The starting design was a 112-residue nanobody, modelled against a DipZ thioredoxin-like C-terminal domain-containing protein from Alphaproteobacteria. It sat across a patch of strands and loops, using both its CDR loops and its framework. All structures and outcomes here came from computation, not from experiments.

Target sequence: MHERPRAELQIRNRLRPNAYRPKGDWTVCKDNATLNQPGGAITCRFHARDLHLVLGPSADDKPPRFKVLVDGKAPGADHGAYIDENGDGTMSDQRLYQLVRQSGAVGGRLFEIQFLDVGAQAFAFTFG

Starting nanobody: EVQLVESGGGLVQAGGSLRLSCVASGITLSGRLTAWYRQPPGNERDWVATIFRDLTFYADSVKGRFTVSRDNAKNTLYLQMNSLEPEDTATYYCWDEEEGIWGQGTLVTVSS

Predicted structure:
Amino acid sequence: MHERPRAELQIRNRLRPNAYRPKGDWTVCKDNATLNQPGGAITCRFHARDLHLVLGPSADDKPPRFKVLVDGKAPGADHGAYIDENGDGTMSDQRLYQLVRQSGAVGGRLFEIQFLDVGAQAFAFTFG
Amino acid sequence: EVQLVESGGGLVQAGGSLRLSCVASGITLSGRLTAWYRQPPGNERDWVATIFRDLTFYADSVKGRFTVSRDNAKNTLYLQMNSLEPEDTATYYCWDEEEGIWGQGTLVTVSS
């Protein structure tokens, strides 16, 4: 008998399936997706100066760590306010995190966020 | 057709080692999020380890004893299990996240 993980059965509907896709074992709720074990990610192709993602820790405690990549590399000068040049950040509370702000000409880029700890909740992207 | 086939399970004494293999066909494992899970007898399936790109992640119960790796040329996922304990007894499954598929499993029995 073959059994599918919870995340696969639930994920595709919360994060606009045509533009972004969560990777990993996620439990999908009506307004968010919660990561069940570390190693998950979300990828997104975007063409905007700013990329924001609404993130928060699950209800309990330790702020999950995450790492942002832009075109497979550290964001460097393109890092947003909530991460450093290496792409490292933590989500201490639920809020809109500015993760990327392109420093030069605005182009199409591949965004990736890797979640290093369990308990990340993701809600929505916005672009500016 | 996409398939994952685990092998390498067996009976081993506590403190011993085994290497599990998961050969993939119909997909290329390079860069994908893939994982090992295990189901102890009479219990639910538990996460063991994940490999994604260059990153590896482990359940607390196996950290320092188990190593997940991938050989892209052989399209094979590995789980090296060292310092095995009776509590590691389970059927071990590999899982591919993108396709949402599981292998048939390989049984590991650790005797005291």

Residues are numbered sequentially along each chain, without an antibody numbering scheme. In the nanobody's CDR1, Leu33 rested on the target's Lys23 and Gly24. In CDR2, Phe52 lay against Lys23 and Ala41, Arg53 formed a salt bridge with Glu112, and Phe57 covered Pro38, Gly39 and Leu116. In CDR3, Trp95 touched Pro5, while Glu97 lay along Lys23 and Gly24 and hydrogen-bonded to the Gly24 backbone.

From the framework, Tyr37 hydrogen-bonded to the target's Asp25, Trp47 leaned on Gln37 and Pro38, and Trp102 met Glu3 and Pro5. Each mutant below carried one nanobody substitution and was compared with the working design, meaning the best one up to that point.

## Mutant 1: Phe52Tyr

Phe52Tyr, in CDR2, was predicted to bind more tightly and became the working design. Tyrosine kept the ring's contacts with the target's Lys23 and Ala41, and also reached Glu112 and hydrogen-bonded to it. The likely benefit was a hydroxyl placed beside a carboxylate with no loss of packing.

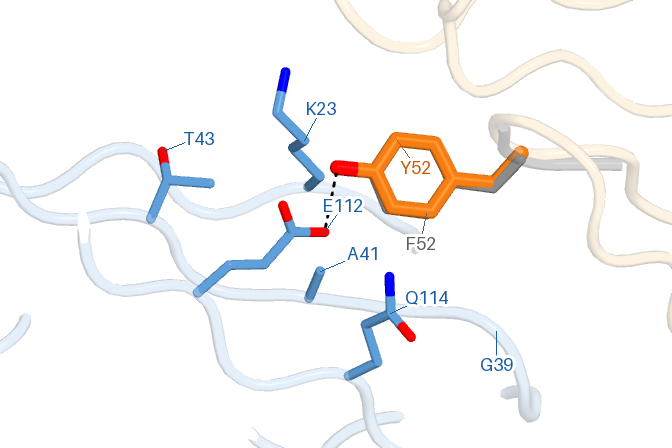
Phe52Tyr, with the old side chain in gray, the new one in orange and target residues, including Lys23, Ala41 and Glu112, in blue. The close-ups each come from a single predicted structure, whose polar contacts are dashed; some don't hold up in repeat predictions, and the text doesn't count them.

## Mutant 2: Glu99Asp

Glu99Asp left predicted affinity about the same and was not kept. Neither acid made a steady contact with the target from this CDR3 position, so shortening the side chain apparently had little to disturb.

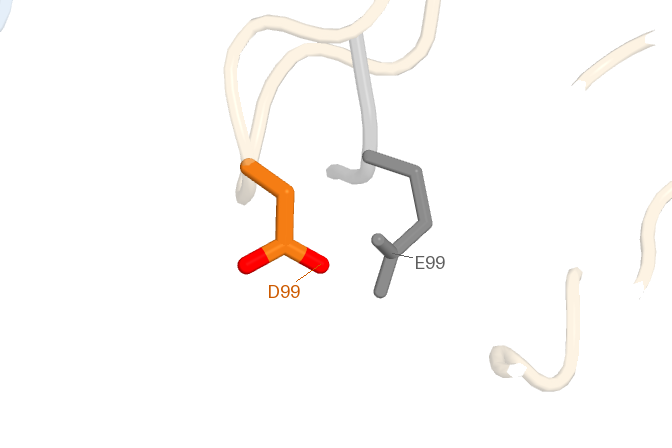
Glu99Asp, with no target residue near enough to be drawn.

## Mutant 3: Leu33Gln

Leu33Gln was a far poorer predicted binder. Leucine had rested on the target's Lys23 and Gly24, whereas with glutamine the nanobody could not be placed reliably. A polar amide may be a poor match for the lysine's hydrocarbon stem and the flat surface around a glycine.

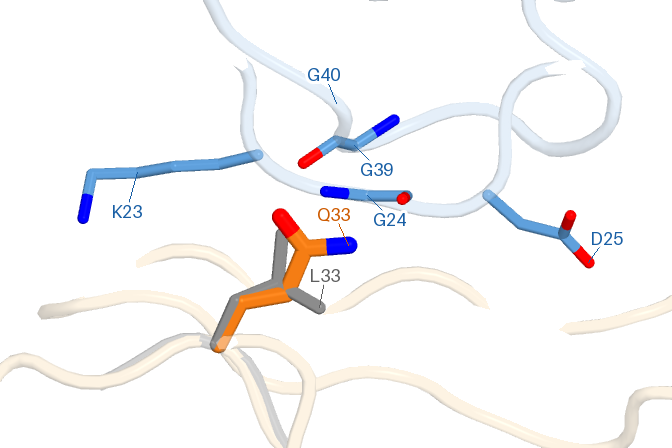
Leu33Gln laid onto the earlier design's pose, near the target's Lys23, Gly24 and Gly40.

## Mutant 4: Leu33Ser

With Leu33Ser, predicted affinity was much lower. Again no dependable binding arrangement emerged. Serine is both smaller and more polar than leucine, so it probably could not replace the nonpolar cover over the target's Lys23 and Gly24.

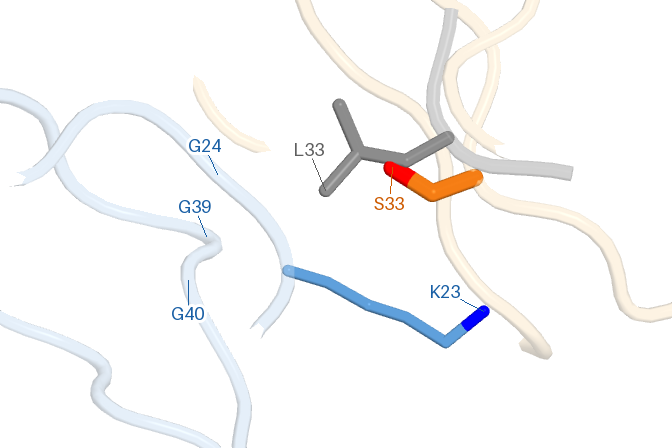
Leu33Ser beside the target's Lys23, Gly24, Gly39 and Gly40.

## Mutant 5: Glu97Tyr

Glu97Tyr was expected to hurt badly. In the working design, this CDR3 glutamate lay against the target's Lys23 and Gly24, hydrogen-bonded to the Gly24 backbone, and used its own backbone to bond with Arg6. The tyrosine version had no trustworthy pose. Its ring may have been unable to reproduce that close, polar fit.

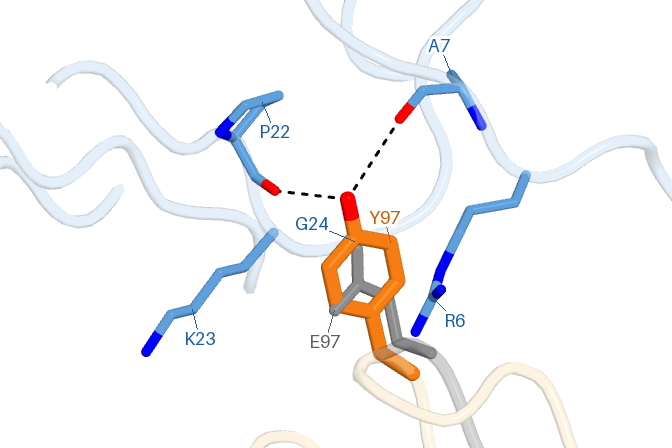
Glu97Tyr with the target's Arg6, Lys23 and Gly24.

## Mutant 6: Glu98Lys

Glu98Lys was predicted to bind more weakly. The CDR3 glutamate had only grazed the target's Arg6 and Arg21, but lysine brought a positive charge close to Arg21. The pose shifted, and the nanobody's Tyr52 gained a hydrogen bond to the target's Lys23. Charge repulsion plausibly outweighed that gain.

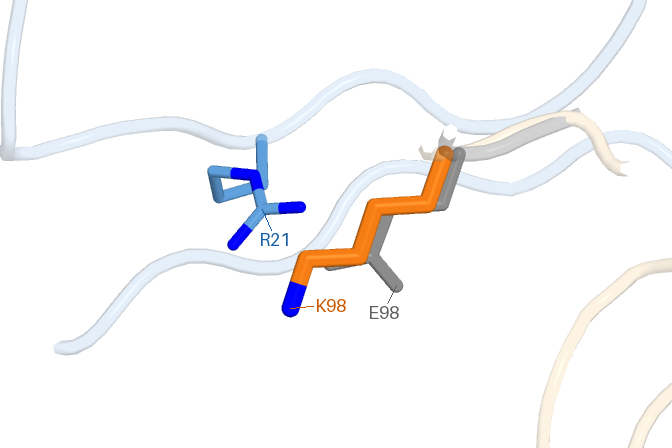
Glu98Lys next to the target's Arg21.

## Mutant 7: Glu97Asn

Predicted affinity was lower for Glu97Asn. The nanobody adopted a different pose, in which position 97 left the target's Arg6, Lys23 and Gly24. Asparagine instead lay against Thr126 and hydrogen-bonded to it and to the backbones of Phe125 and Phe127. These bonds belonged to another arrangement altogether, which suggests that asparagine supported the original one poorly.

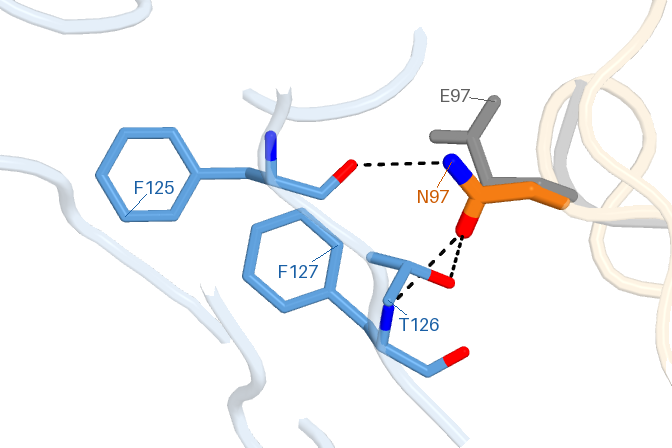
Glu97Asn, with the old binder laid onto the new pose, by the target's Phe125, Thr126 and Phe127.

## Mutant 8: Glu97Gln

Glu97Gln made a much poorer predicted binder. Glutamine is nearly the same shape as glutamate, yet it gave no convincing pose. While a long side chain occupied this spot, negative charge may have helped it sit near the target's Arg6 and Lys23, although the contacts did not establish this.

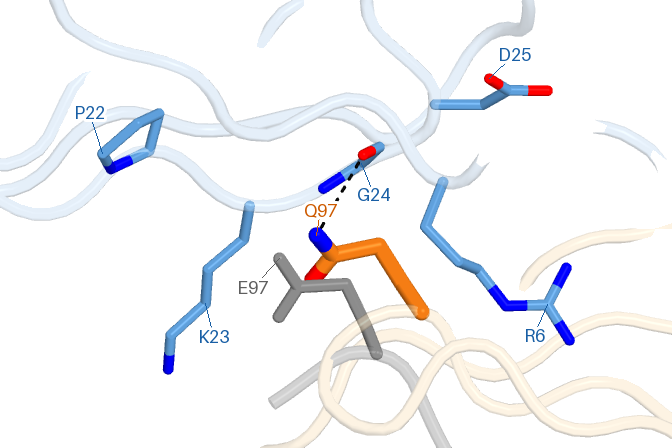
Glu97Gln near the target's Arg6, Lys23, Gly24 and Asp25.

## Mutant 9: Tyr52Arg

Tyr52Arg was expected to hurt binding. Arginine formed a salt bridge with the target's Glu112 but gave up tyrosine's packing against Lys23, Ala41 and Glu112. The nanobody's Leu33 also lost touch with the target's Gly24. Pairing charges was apparently worth less here than a ring that both packed and hydrogen-bonded.

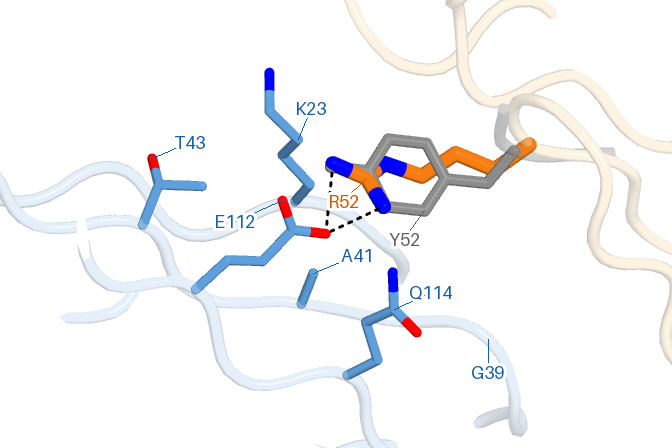
Tyr52Arg among the target's Lys23, Ala41, Glu112 and Gln114.

## Mutant 10: Phe57Val

Phe57Val made no clear difference to predicted binding, so phenylalanine stayed. Valine still touched the target's Pro38 and Gly39 but no longer reached Leu116. The nanobody's Leu55 settled against Gly39 and Leu116, perhaps compensating for the smaller CDR2 side chain. Its Tyr37 lost the hydrogen bond to the target's Asp25.

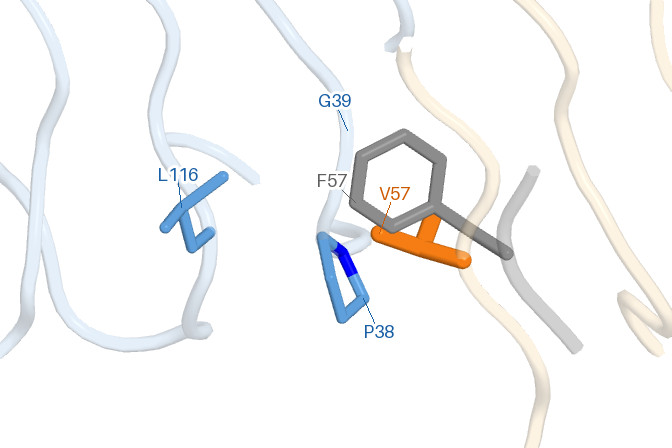
Phe57Val against the target's Pro38, Gly39 and Leu116.

## Mutant 11: Arg53Lys

Arg53Lys raised predicted affinity, and the working design became Phe52Tyr + Arg53Lys. Lysine formed a salt bridge with the target's Glu112, just as arginine had, while the bond from the nanobody's Tyr37 to the target's Asp25 was lost. These contacts did not explain the improvement.

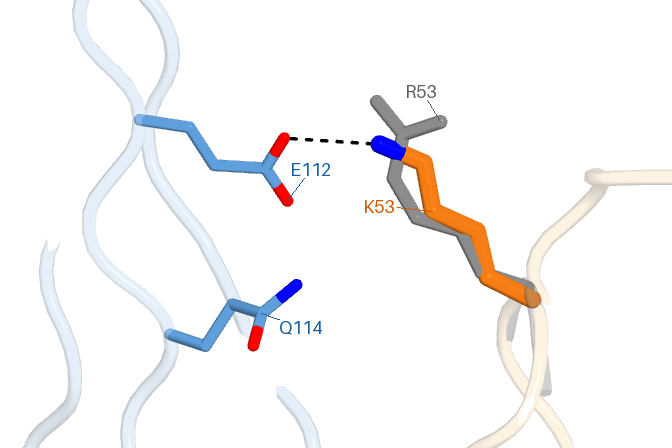
Arg53Lys beside the target's Glu112 and Gln114.

## Mutant 12: Glu97Gly

Glu97Gly was a better predicted binder and was carried forward alongside Phe52Tyr + Arg53Lys. Glutamate's packing on the target's Lys23 and Gly24 disappeared, and its hydrogen bond to Gly24 gave way to one directly between the two backbones.

The pose shifted too. The nanobody's Leu33 reached the target's Gly40, its Trp95 met Gly24, and its Tyr37 regained the bond to Asp25. Removing the side chain probably allowed a closer fit that the other replacements could not offer.

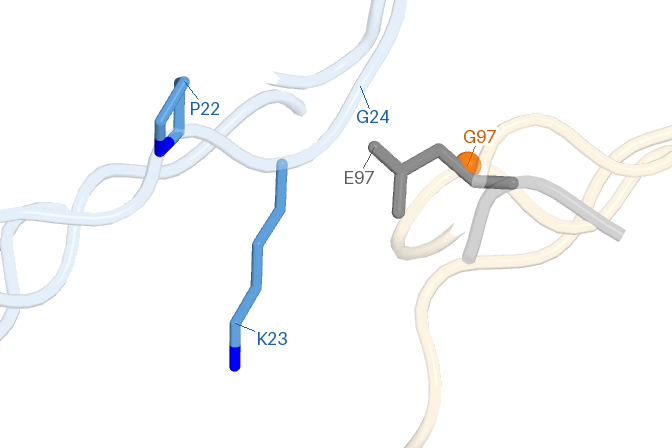
Glu97Gly with the target's Pro22, Lys23 and Gly24.

## Mutant 13: Tyr52Lys

Tyr52Lys was predicted to bind far more weakly. In the updated working design, tyrosine lay against the target's Ala41, Glu112 and Gln114 and still hydrogen-bonded to Glu112. The lysine mutant could not be positioned with confidence. As with arginine, a positive charge seemed an inadequate replacement for the ring.

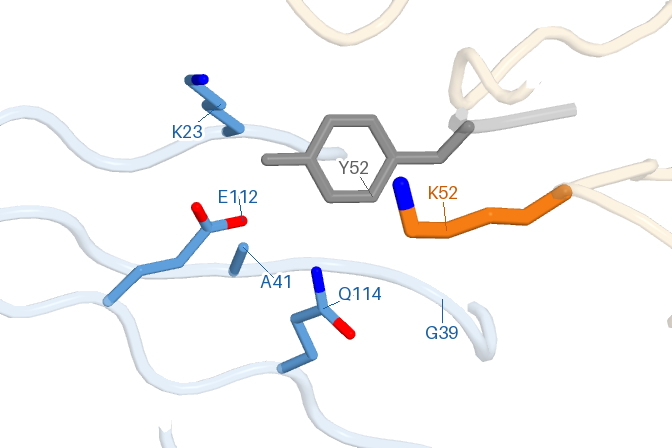
Tyr52Lys near the target's Ala41, Glu112 and Gln114.

## Mutant 14: Phe57Tyr

Predicted affinity was essentially unchanged by Phe57Tyr, which was not adopted. The pose moved, and tyrosine kept the contacts with the target's Pro38 and Gly39 while losing Leu116. Together with the valine result, this suggested that direct contact with Leu116 from this position was dispensable.

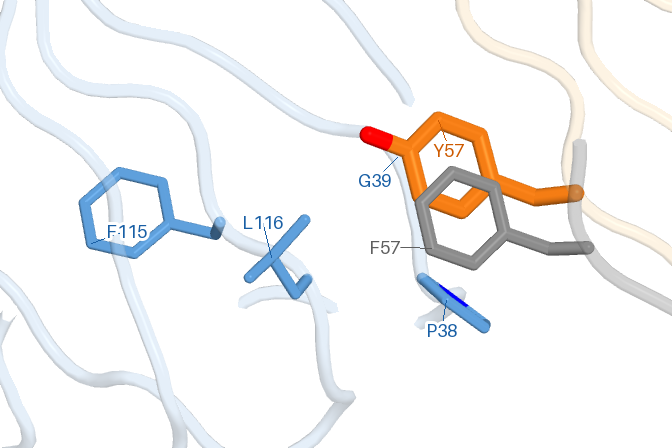
Phe57Tyr by the target's Pro38, Gly39, Phe115 and Leu116.

## Mutant 15: Tyr52Leu

Tyr52Leu sharply lowered predicted affinity. In a shifted pose, leucine touched only the target's Gln114, losing Ala41 and both the packing and the hydrogen bond at Glu112. Since phenylalanine had been workable earlier, the missing hydroxyl was probably only part of the cost, with the ring's shape and reach also mattering.

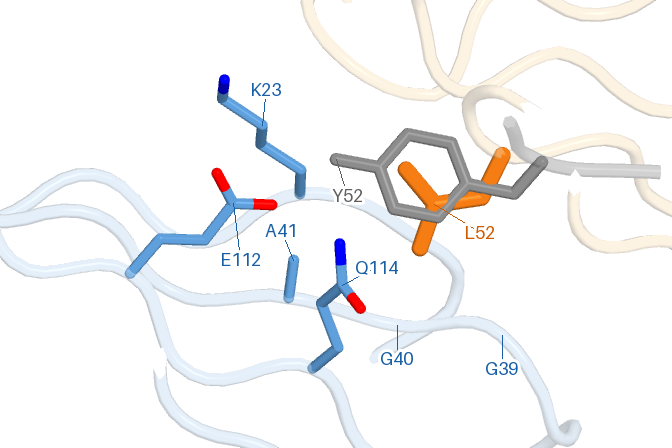
Tyr52Leu with the target's Ala41, Glu112 and Gln114.

## Mutant 16: Leu33Gly

Leu33Gly was expected to do substantial harm to binding. Leucine by now spanned the target's Lys23, Gly24 and Gly40, and without it no reliable pose was found. Like the glutamine and serine results, this pointed to a need for nonpolar bulk against a surface whose glycines supply none.

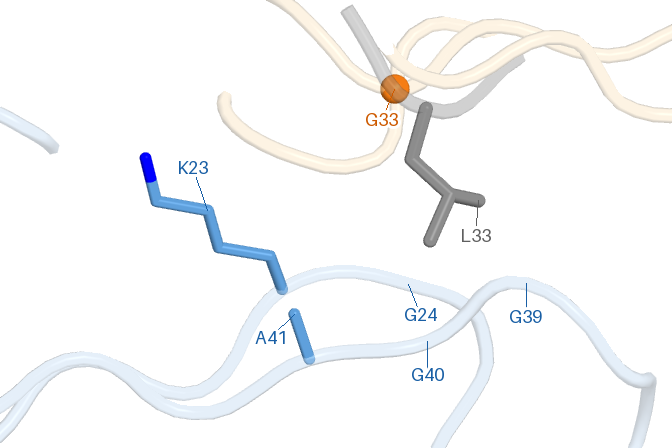
Leu33Gly beside the target's Lys23, Gly24 and Gly40.

## Mutant 17: Leu55Asp

Leu55Asp was a far poorer predicted binder. This CDR2 leucine had only brushed the target's Gln114 and Leu116, yet aspartate left the pose uncertain. Such light contacts did not account for so large an effect. A charge near Leu116 may have been costly, or the loop's shape may have changed.

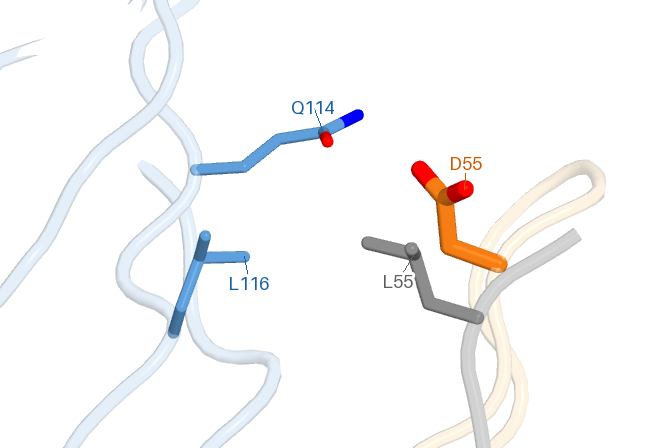
Leu55Asp near the target's Gln114 and Leu116.

## Mutant 18: Gly97Ala

For Gly97Ala, predicted affinity fell steeply. Glycine had made a backbone hydrogen bond with the target's Gly24, and adding just a methyl group left no credible pose. Glutamate had been tolerated before the pose shifted, so size alone was not the explanation. Alanine may have blocked glycine's close approach or backbone shape while offering none of glutamate's polar contacts.

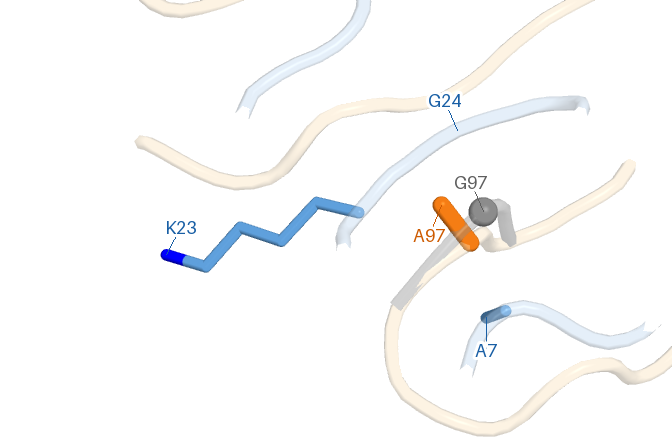
Gly97Ala laid onto the earlier design's pose, by the target's Ala7, Lys23 and Gly24.

## Mutant 19: Glu98Arg

Glu98Arg was predicted to bind much more weakly. Once peripheral, Glu98 now lay against the target's Lys23, formed a salt bridge with it, and bonded to Arg21 through its own backbone. The arginine version had no dependable pose. As with lysine earlier, positive charge probably clashed with this basic patch, and this time there was also a salt bridge to lose.

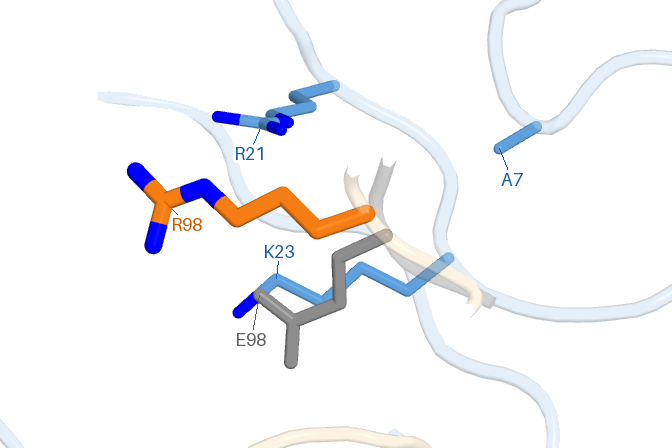
Glu98Arg laid onto the earlier design's pose, near the target's Arg21 and Lys23.

## The resulting design

The best design overall was Phe52Tyr + Arg53Lys + Glu97Gly. It was predicted to bind far more tightly than the starting nanobody, and its interface was modelled with confidence.

Final nanobody: EVQLVESGGGLVQAGGSLRLSCVASGITLSGRLTAWYRQPPGNERDWVATIYKDLTFYADSVKGRFTVSRDNAKNTLYLQMNSLEPEDTATYYCWDGEEGIWGQGTLVTVSS

Several unchanged nanobody residues had new partners. Glu99 formed a salt bridge with the target's Arg21, Trp95 lay on Gly24 and Asp25, and Tyr37 and Trp102 both touched Arg4. One possible strain remained, since the nanobody's Arg32 sat near the similarly charged Arg21 of the target.

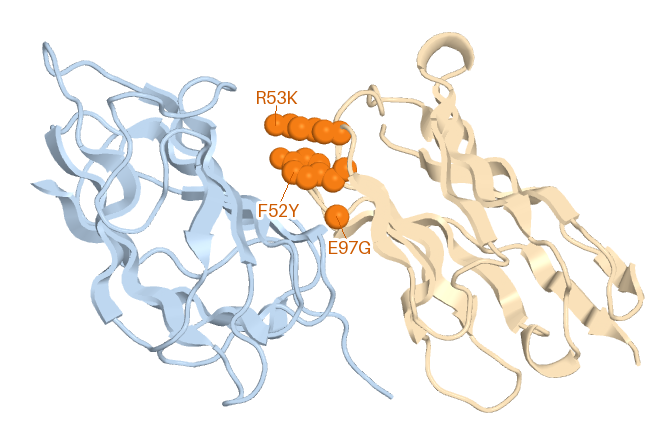
The whole final complex, with the target in pale blue, the nanobody in pale orange and the side chains that differ from the start as orange spheres.

## What this target wants from a binder

Around the target's Lys23 and Gly24, the predictions favored nonpolar bulk from leucine at nanobody position 33, and glycine at 97 for a backbone hydrogen bond. At the target's Glu112, they favored tyrosine at 52, combining a ring with a hydrogen bond, and lysine at 53 for the salt bridge.

The target's basic Arg21 and Lys23 suited acidic partners at nanobody positions 98 and 99, though 99 was varied only before it made contact. Position 57 was forgiving, with phenylalanine, valine and tyrosine all covering the target's Pro38 and Gly39. The nanobody's Tyr37, Trp47, Trp95 and Trp102 also carried the modelled interface, but were never substituted.

The predictions argued against small or polar residues at nanobody position 33, losing the ring at 52, aspartate in place of Leu55, and positive charge at 98. Once glycine was in place at 97, even a methyl group there was expected to hurt badly.